Interviewer: What surface does this minibinder cover on its target, the ribonuclease VapC from Clostridiales Family XVII. Incertae Sedis?

The target sequence is: MAETVHVDANVILRLLLGEPEPQARAAEALFARAARGEFRIRIHPAVLAEVVYVLTSPRVAGLPRRRVTDALRALLTLDGVEVPDLEPTLAALRRFEETSLDWVDCLLLSYGPELPVYTFDEAVIRAGGRTP

The 68-residue starting binder is: GEEEMEAAIDQLMEDFENSGGDQEILKELLKRLQLMLALLVRPSISDKKAEEFKERLEEIREMIEAAQ

Predicted complex (target, then binder):
Amino acid sequence: MAETVHVDANVILRLLLGEPEPQARAAEALFARAARGEFRIRIHPAVLAEVVYVLTSPRVAGLPRRRVTDALRALLTLDGVEVPDLEPTLAALRRFEETSLDWVDCLLLSYGPELPVYTFDEAVIRAGGRTP
Amino acid sequence: GEEEMEAAIDQLMEDFENSGGDQEILKELLKRLQLMLALLVRPSISDKKAEEFKERLEEIREMIEAAQ
Repeated sequence: MAETVHVDANVILRLLLGEPEPQARAAEALFARAARGEFRIRIHPAVLAEVVYVLTSPRVAGLPRRRVTDALRALLTLDGVEVPDLEPTLAALRRFEETSLDWVDCLLLSYGPELPVYTFDEAVIRAGGRTP
Repeated sequence: GEEEMEAAIDQLMEDFENSGGDQEILKELLKRLQLMLALLVRPSISDKKAEEFKERLEEIREMIEAAQ
């Protein structure tokens, strides 16, 4: 049985941003080994949230949401890569690119009506959240 | 980098043609194209090249589906 490992946000960011080049190459090799079945890579929701923040924040990388969600959709569906709740996470990526909601709000809303979201944020309420 | 990944994809496409349509090579192509799509956020990759990779991925997926 292949083992399962975590990666931190920096490993994912080196892979996606391509710099510094030695770390980017190491990250590429790590993910390629997982795709070949040597082990599985589990991406923790907190790690994913940090990656989304870094890539889209104007103070950091400032990338358009669609570029980020295209890349993350491909990453999360690679052989050897897993997230705890793939379908809600993929739905959250779609919500994130189509709205201005923050990532965590998109994720919470994407678990469906059987897991309602309580919030004080008016934009999240309009998107289906509930006032406490 | 990106250039090395493109060269690997080109080699796999040639191997696929030379094999007469080996489905295991096609699956490896899909895995490599999916990884390249994850690299779309890199500043060195233009929107045009990113769209080209998406189109190549779709073509490979269609070839896999047609072979089933």

Designer: It covers a mostly helical, leucine-rich patch made of target L15, L16, L17, L63, L75 and L78, along with acidic E28, D70 and D79 and basic R66 and R67. The binder meets it mainly with its second helix, the following loop and its third helix. Every structure and outcome here comes from a prediction model, and none is measured. Each trial alters the best design so far, called the parent.

Interviewer: How does the first trial, L37F with R42Y, fare?

Designer: It ranks lower, with no reliable placement on the target. In the parent, L37 only grazes target A71 and A74, while R42 hydrogen-bonds to the backbone of target L15 and pairs with target E28. Losing that positive charge may matter, but the mutations cannot be separated.

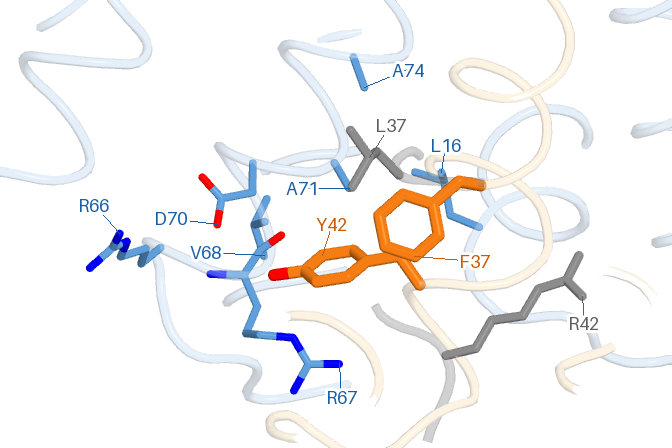
R42Y and L37F are overlaid on the parent's pose near target L16, R67 and A74, with old side chains gray, new ones orange and target residues blue. Dashes in these pictures mark polar contacts in a single prediction; the description keeps to bonds found in a majority of the models.

Interviewer: What about Q34Y?

Designer: It is predicted to bind worse. Q34, on the second helix, rests against target L78. An aromatic ring may be too bulky there, though the variant's position is too uncertain to tell.

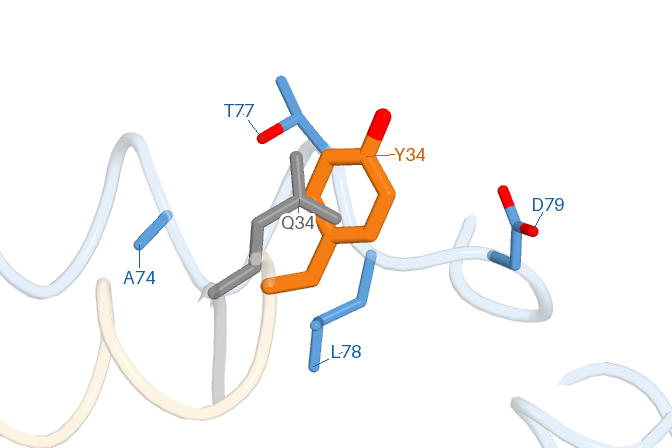
Q34Y is overlaid on the parent's pose beside target A74, T77 and L78.

Interviewer: And G1A with L35H?

Designer: The pair underperforms in silico and has no dependable pose. G1, at the binder's tip, only brushes target E28, whereas L35 lies against target L78. I suspect the polar histidine spoils that hydrophobic contact, but it is not tested alone.

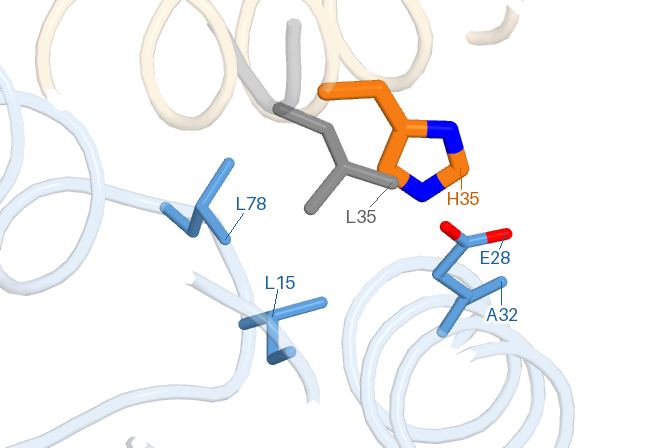
L35H is overlaid on the parent's pose near target L15, E28 and L78.

Interviewer: What does K54L do in the third helix?

Designer: It is predicted to be harmful. K54 forms a salt bridge with target D70, despite lying near the positive target R66. Leucine removes both attraction and repulsion, and the placement becomes uncertain, suggesting the attraction matters more.

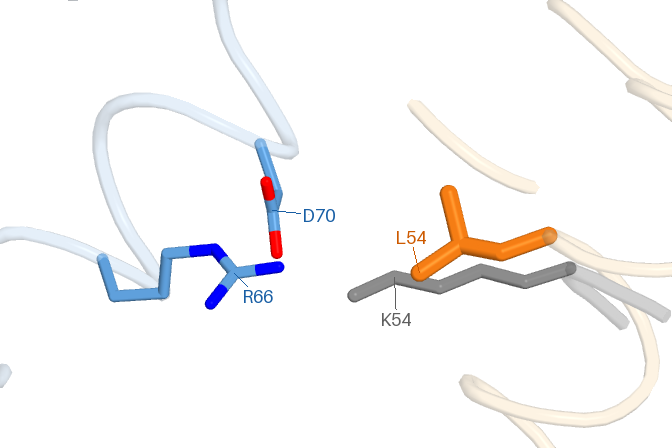
K54L is shown with target R66 and D70.

Interviewer: And L39K, near the end of the second helix?

Designer: It is predicted to bind better and becomes the parent. L39 lay against target L15, while K39 forms a salt bridge with target E28, which binder M5 and R42 give up. Binder K31 and R61 also gain hydrogen bonds, to the backbone of target A35 and to target T77. Position 39 seems well placed to meet that acidic residue.

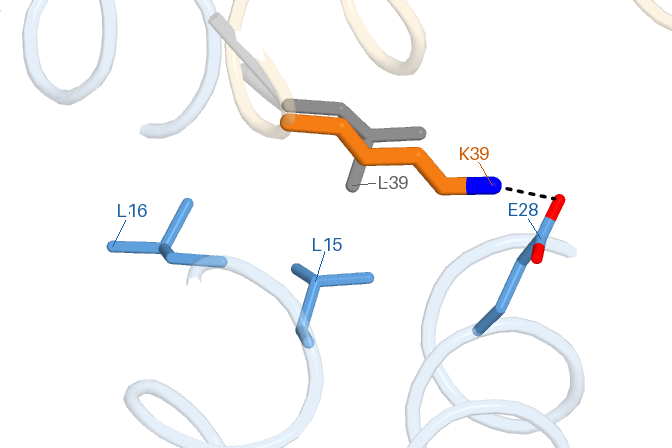
L39K is shown with target L15, L16 and E28.

Interviewer: What happens with A38S and K54L together?

Designer: The design ranks far lower, with no trustworthy pose. Serine puts a hydroxyl where A38 touched the nonpolar target L75, and leucine again removes the charge facing target D70. K54L was already unfavorable alone, so serine's share is unclear.

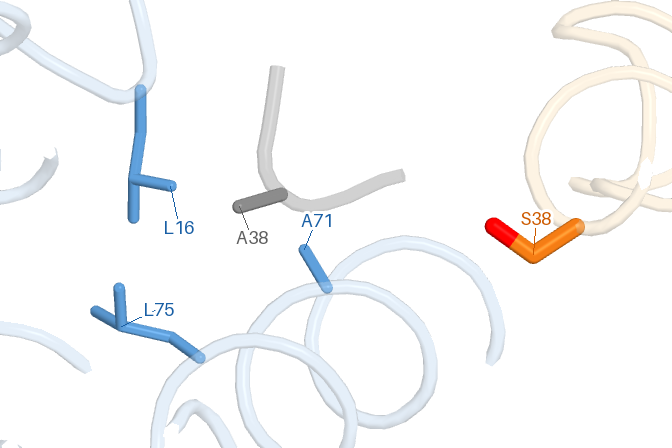
A38S is overlaid on the parent's pose among target L16, A71 and L75.

Interviewer: How about P43A and I45N in the loop?

Designer: They underperform in silico. P43 sat against target L63, and I45 made a backbone hydrogen bond to target R67. The variant cannot be placed reliably. Losing proline's rigidity might loosen the loop, although either mutation could be responsible.

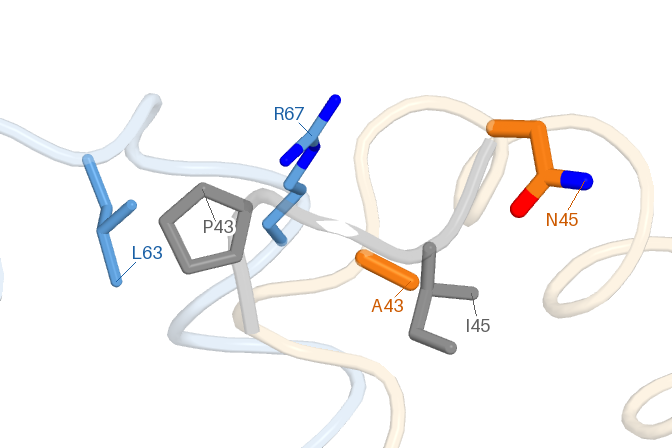
P43A and I45N are shown with target L63 and R67.

Interviewer: And I45D with D47W?

Designer: That combination is predicted to bind worse. Position 45 loses its backbone hydrogen bond to target R67. Position 47 trades its salt bridge with that arginine for a tryptophan lying against target R66 and R67. Added bulk apparently does not repay the lost polar contacts.

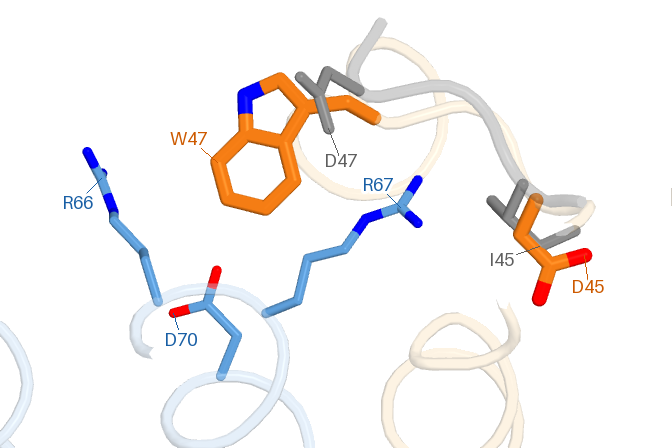
D47W and I45D are shown with target R66, R67 and D70.

Interviewer: What comes of K31R with R42H?

Designer: It ranks far higher, and both mutations are carried forward. R31 lies against target A32 and A35, without lysine's salt bridge to target D79. H42 keeps the hydrogen bond to the backbone of target L17 but drops those to L15 and L16. Binder L35 moves from target L78 to L15 and E28, and binder A50 meets target R67. The binder may sit better overall, but these contacts do not clearly explain so large a gain.

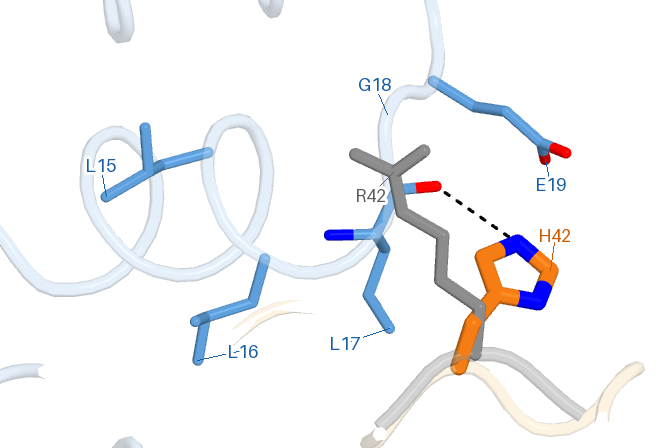
R42H is shown beside target L15 through E19.

Interviewer: How do Q34H and P43D compare with that parent?

Designer: They are predicted to bind far worse, and no convincing pose emerges. Q34 hydrogen-bonded to target T77 and the backbone of target A74, a geometry histidine may not match. Aspartate also puts a charge where P43 touched the nonpolar target L63. Either could hurt.

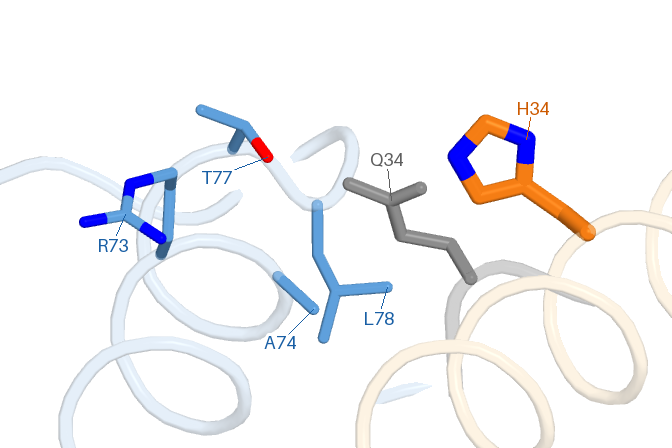
Q34H is overlaid on the parent's pose near target A74, T77 and L78.

Interviewer: And K27M with A50G?

Designer: The pair ranks lower. K27 only skimmed target D79, A50 rested on target R67, and neither replacement holds a lasting contact, although binder R31 gains a salt bridge to target D79. Glycine may cost both packing and helix stability, but its effect is not isolated.

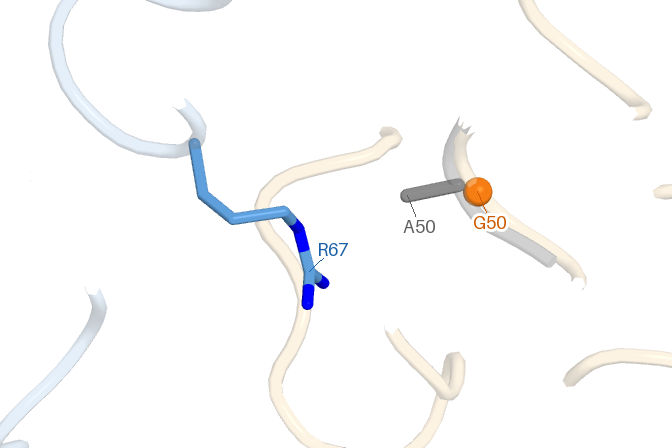
A50G is shown with target R67.

Interviewer: What about A38E with E51D?

Designer: It underperforms by a wide margin in silico. The small A38 lightly touched target L16, A71, A74 and L75. With E38 the pose shifts, and its backbone hydrogen-bonds to that of target L16. Binder K39 loses its salt bridge to target E28, and H42 its hydrogen bond to target L17. Since D51 keeps the salt bridge to target R66, the likelier cause is a long, charged side chain in a nonpolar space.

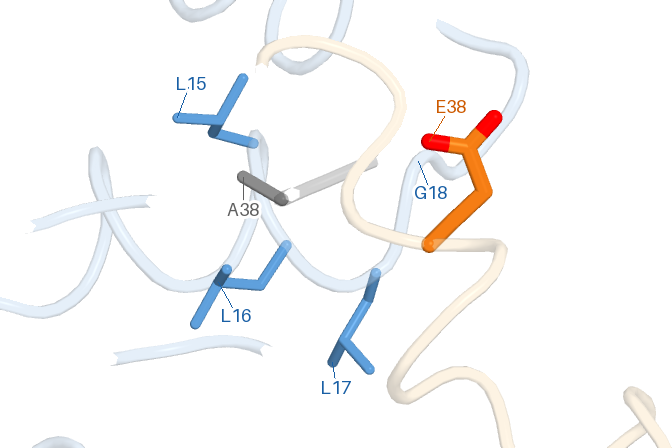
A38E is shown near target L15 through G18, with the old binder laid onto the new pose.

Interviewer: What does V41G do?

Designer: It is predicted to be harmful. V41, at the end of the second helix, nestles against target L16, V68 and A71, while glycine hardly reaches the surface. New contacts elsewhere, including binder E28 with target R36, do not compensate. This single mutation suggests that valine's hydrophobic bulk matters.

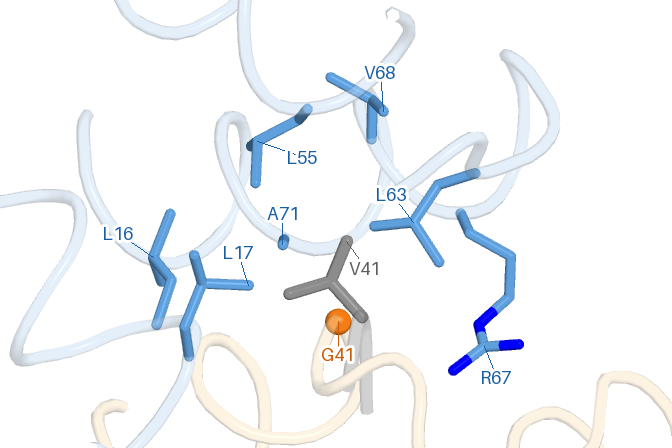
V41G is shown among target L16, L63, V68 and A71.

Interviewer: And H42M with A50E?

Designer: The design ranks far lower. M42 still touches target L17 but loses the hydrogen bonds to it and to target R67, and binder V41 comes away from target L16. E50 gains salt bridges to target R66 and R67, yet sits near the negative target D70. Lost hydrogen bonds, repulsion or both could outweigh those gains.

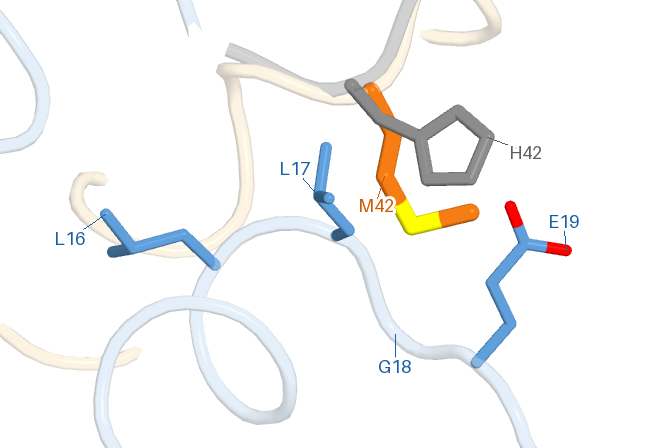
H42M is shown beside target L16 through E19.

Interviewer: What happens with R31K and K39L?

Designer: The design is predicted to bind far worse and has no settled pose. R31 lay against target A32 and A35, and K39 paired with target E28, which leucine cannot do. These reversions leave R42H as the only change from the start, so histidine alone does not seem to sustain the parent's advantage.

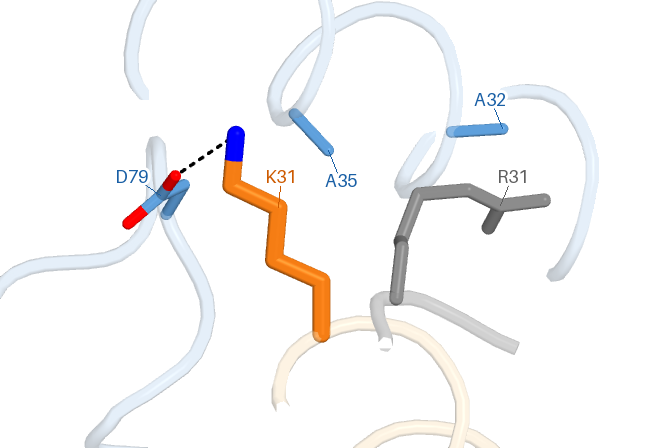
R31K is shown with target A32, A35 and D79.

Interviewer: How about H42F with K54P?

Designer: Together they are predicted to be very harmful, leaving the placement uncertain. Phenylalanine's side chain cannot hydrogen-bond to the backbone of target L17 as histidine did. Proline removes the salt bridge to target D70 and may distort the third helix.

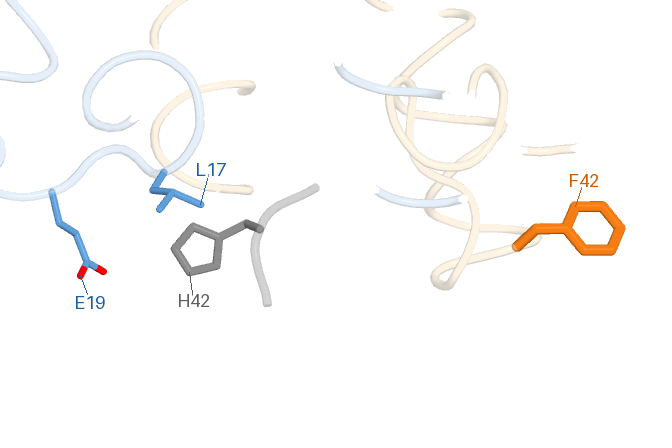
H42F is overlaid on the parent's pose near target L17 and E19.

Interviewer: And H42F paired with A50E?

Designer: That also ranks far lower. F42 spreads over target L16, L17 and G18 and keeps its backbone bond to target R67, but loses the hydrogen bond to L17. E50 touches target R67 and again approaches target D70, against which binder K54 no longer packs. Neither mutation is tested alone, so I cannot divide the blame.

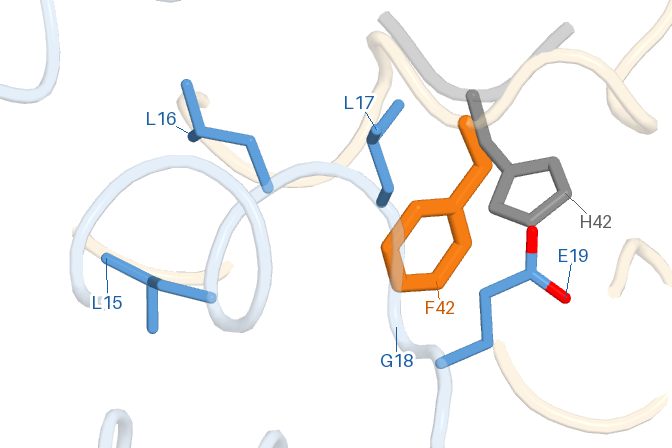
H42F is shown beside target L15 through E19.

Interviewer: What about M36I with H42R?

Designer: It outperforms the parent in silico, and both mutations are kept. Position 36 has no persistent target contact before or after. R42 hydrogen-bonds to the backbone of target L15 and L16 instead of L17, a role that suits arginine's long reach and donor groups. Binder R31 gains a salt bridge to target D79, and L35 returns to target L78. Arginine is the more visible explanation, but isoleucine could act through the binder's own fold.

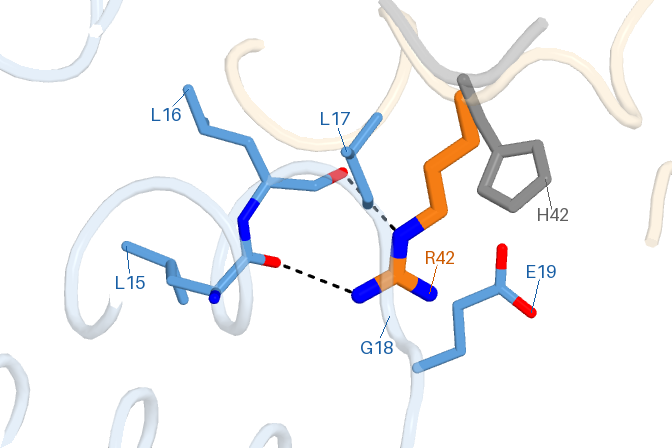
H42R is shown beside target L15 through E19.

Interviewer: And L35M with L37D?

Designer: They are predicted to bind worse. M35 leaves target L78 for L15 and E28, D37 touches target A74 as leucine did, and binder R31 loses its hydrogen bond to target A35. A similar move at position 35 accompanied an earlier gain, so I lean toward the charge beside nonpolar target A74 as the cause, without proof.

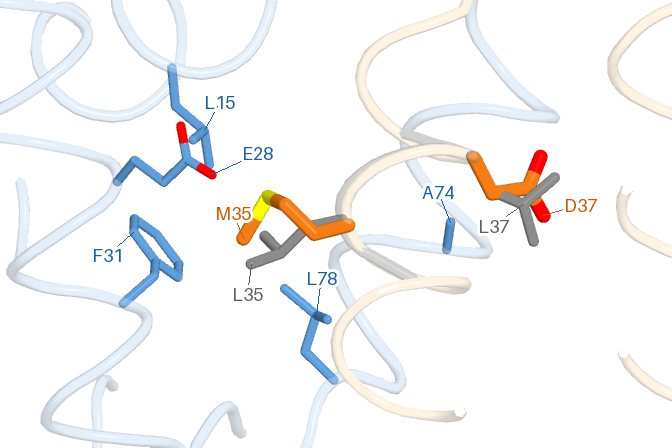
L35M and L37D are shown with target L15, E28, A74 and L78.

Interviewer: Which design is best overall?

Designer: The one carrying K31R, M36I and L39K, with arginine restored at position 42. It ranks far higher than the start, and its interface is predicted with confidence.

Its sequence is: GEEEMEAAIDQLMEDFENSGGDQEILKELLRRLQLILAKLVRPSISDKKAEEFKERLEEIREMIEAAQ

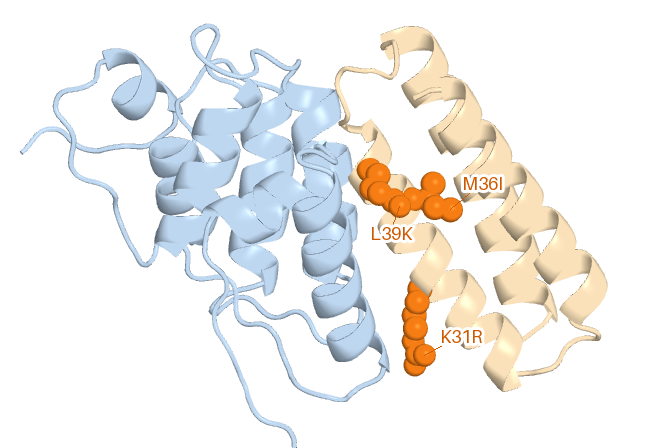
The whole final complex shows the target in pale blue and the binder in pale orange, with side chains that differ from the start as orange spheres.

Interviewer: What does this target want from a binder?

Designer: The predictions favor a nonpolar center flanked by complementary charges. Binder V41 fits against target L16, V68 and A71, binder L35 and L37 cover target L78 and A74, and position 38 stays small. Binder R31, K39 and K54 pair with target D79, E28 and D70 respectively, while binder D47 pairs with target R67 and A50 rests against it.

They also favor glutamine at 34, bonding to target A74 and T77, and a hydrogen-bond donor at 42, arginine or histidine, facing the backbone of target L15 to L17. In the loop, P43 covers target L63 and the binder's backbone engages target R67.

Single mutations argue against tyrosine at 34, glycine at 41 and leucine at 39 or 54. Paired mutations suggest, less firmly, avoiding acids at 37, 38 and 50, aromatic or nonpolar replacements such as tyrosine, phenylalanine or methionine at 42, changes at 43 and 45, and glycine or proline in the third helix.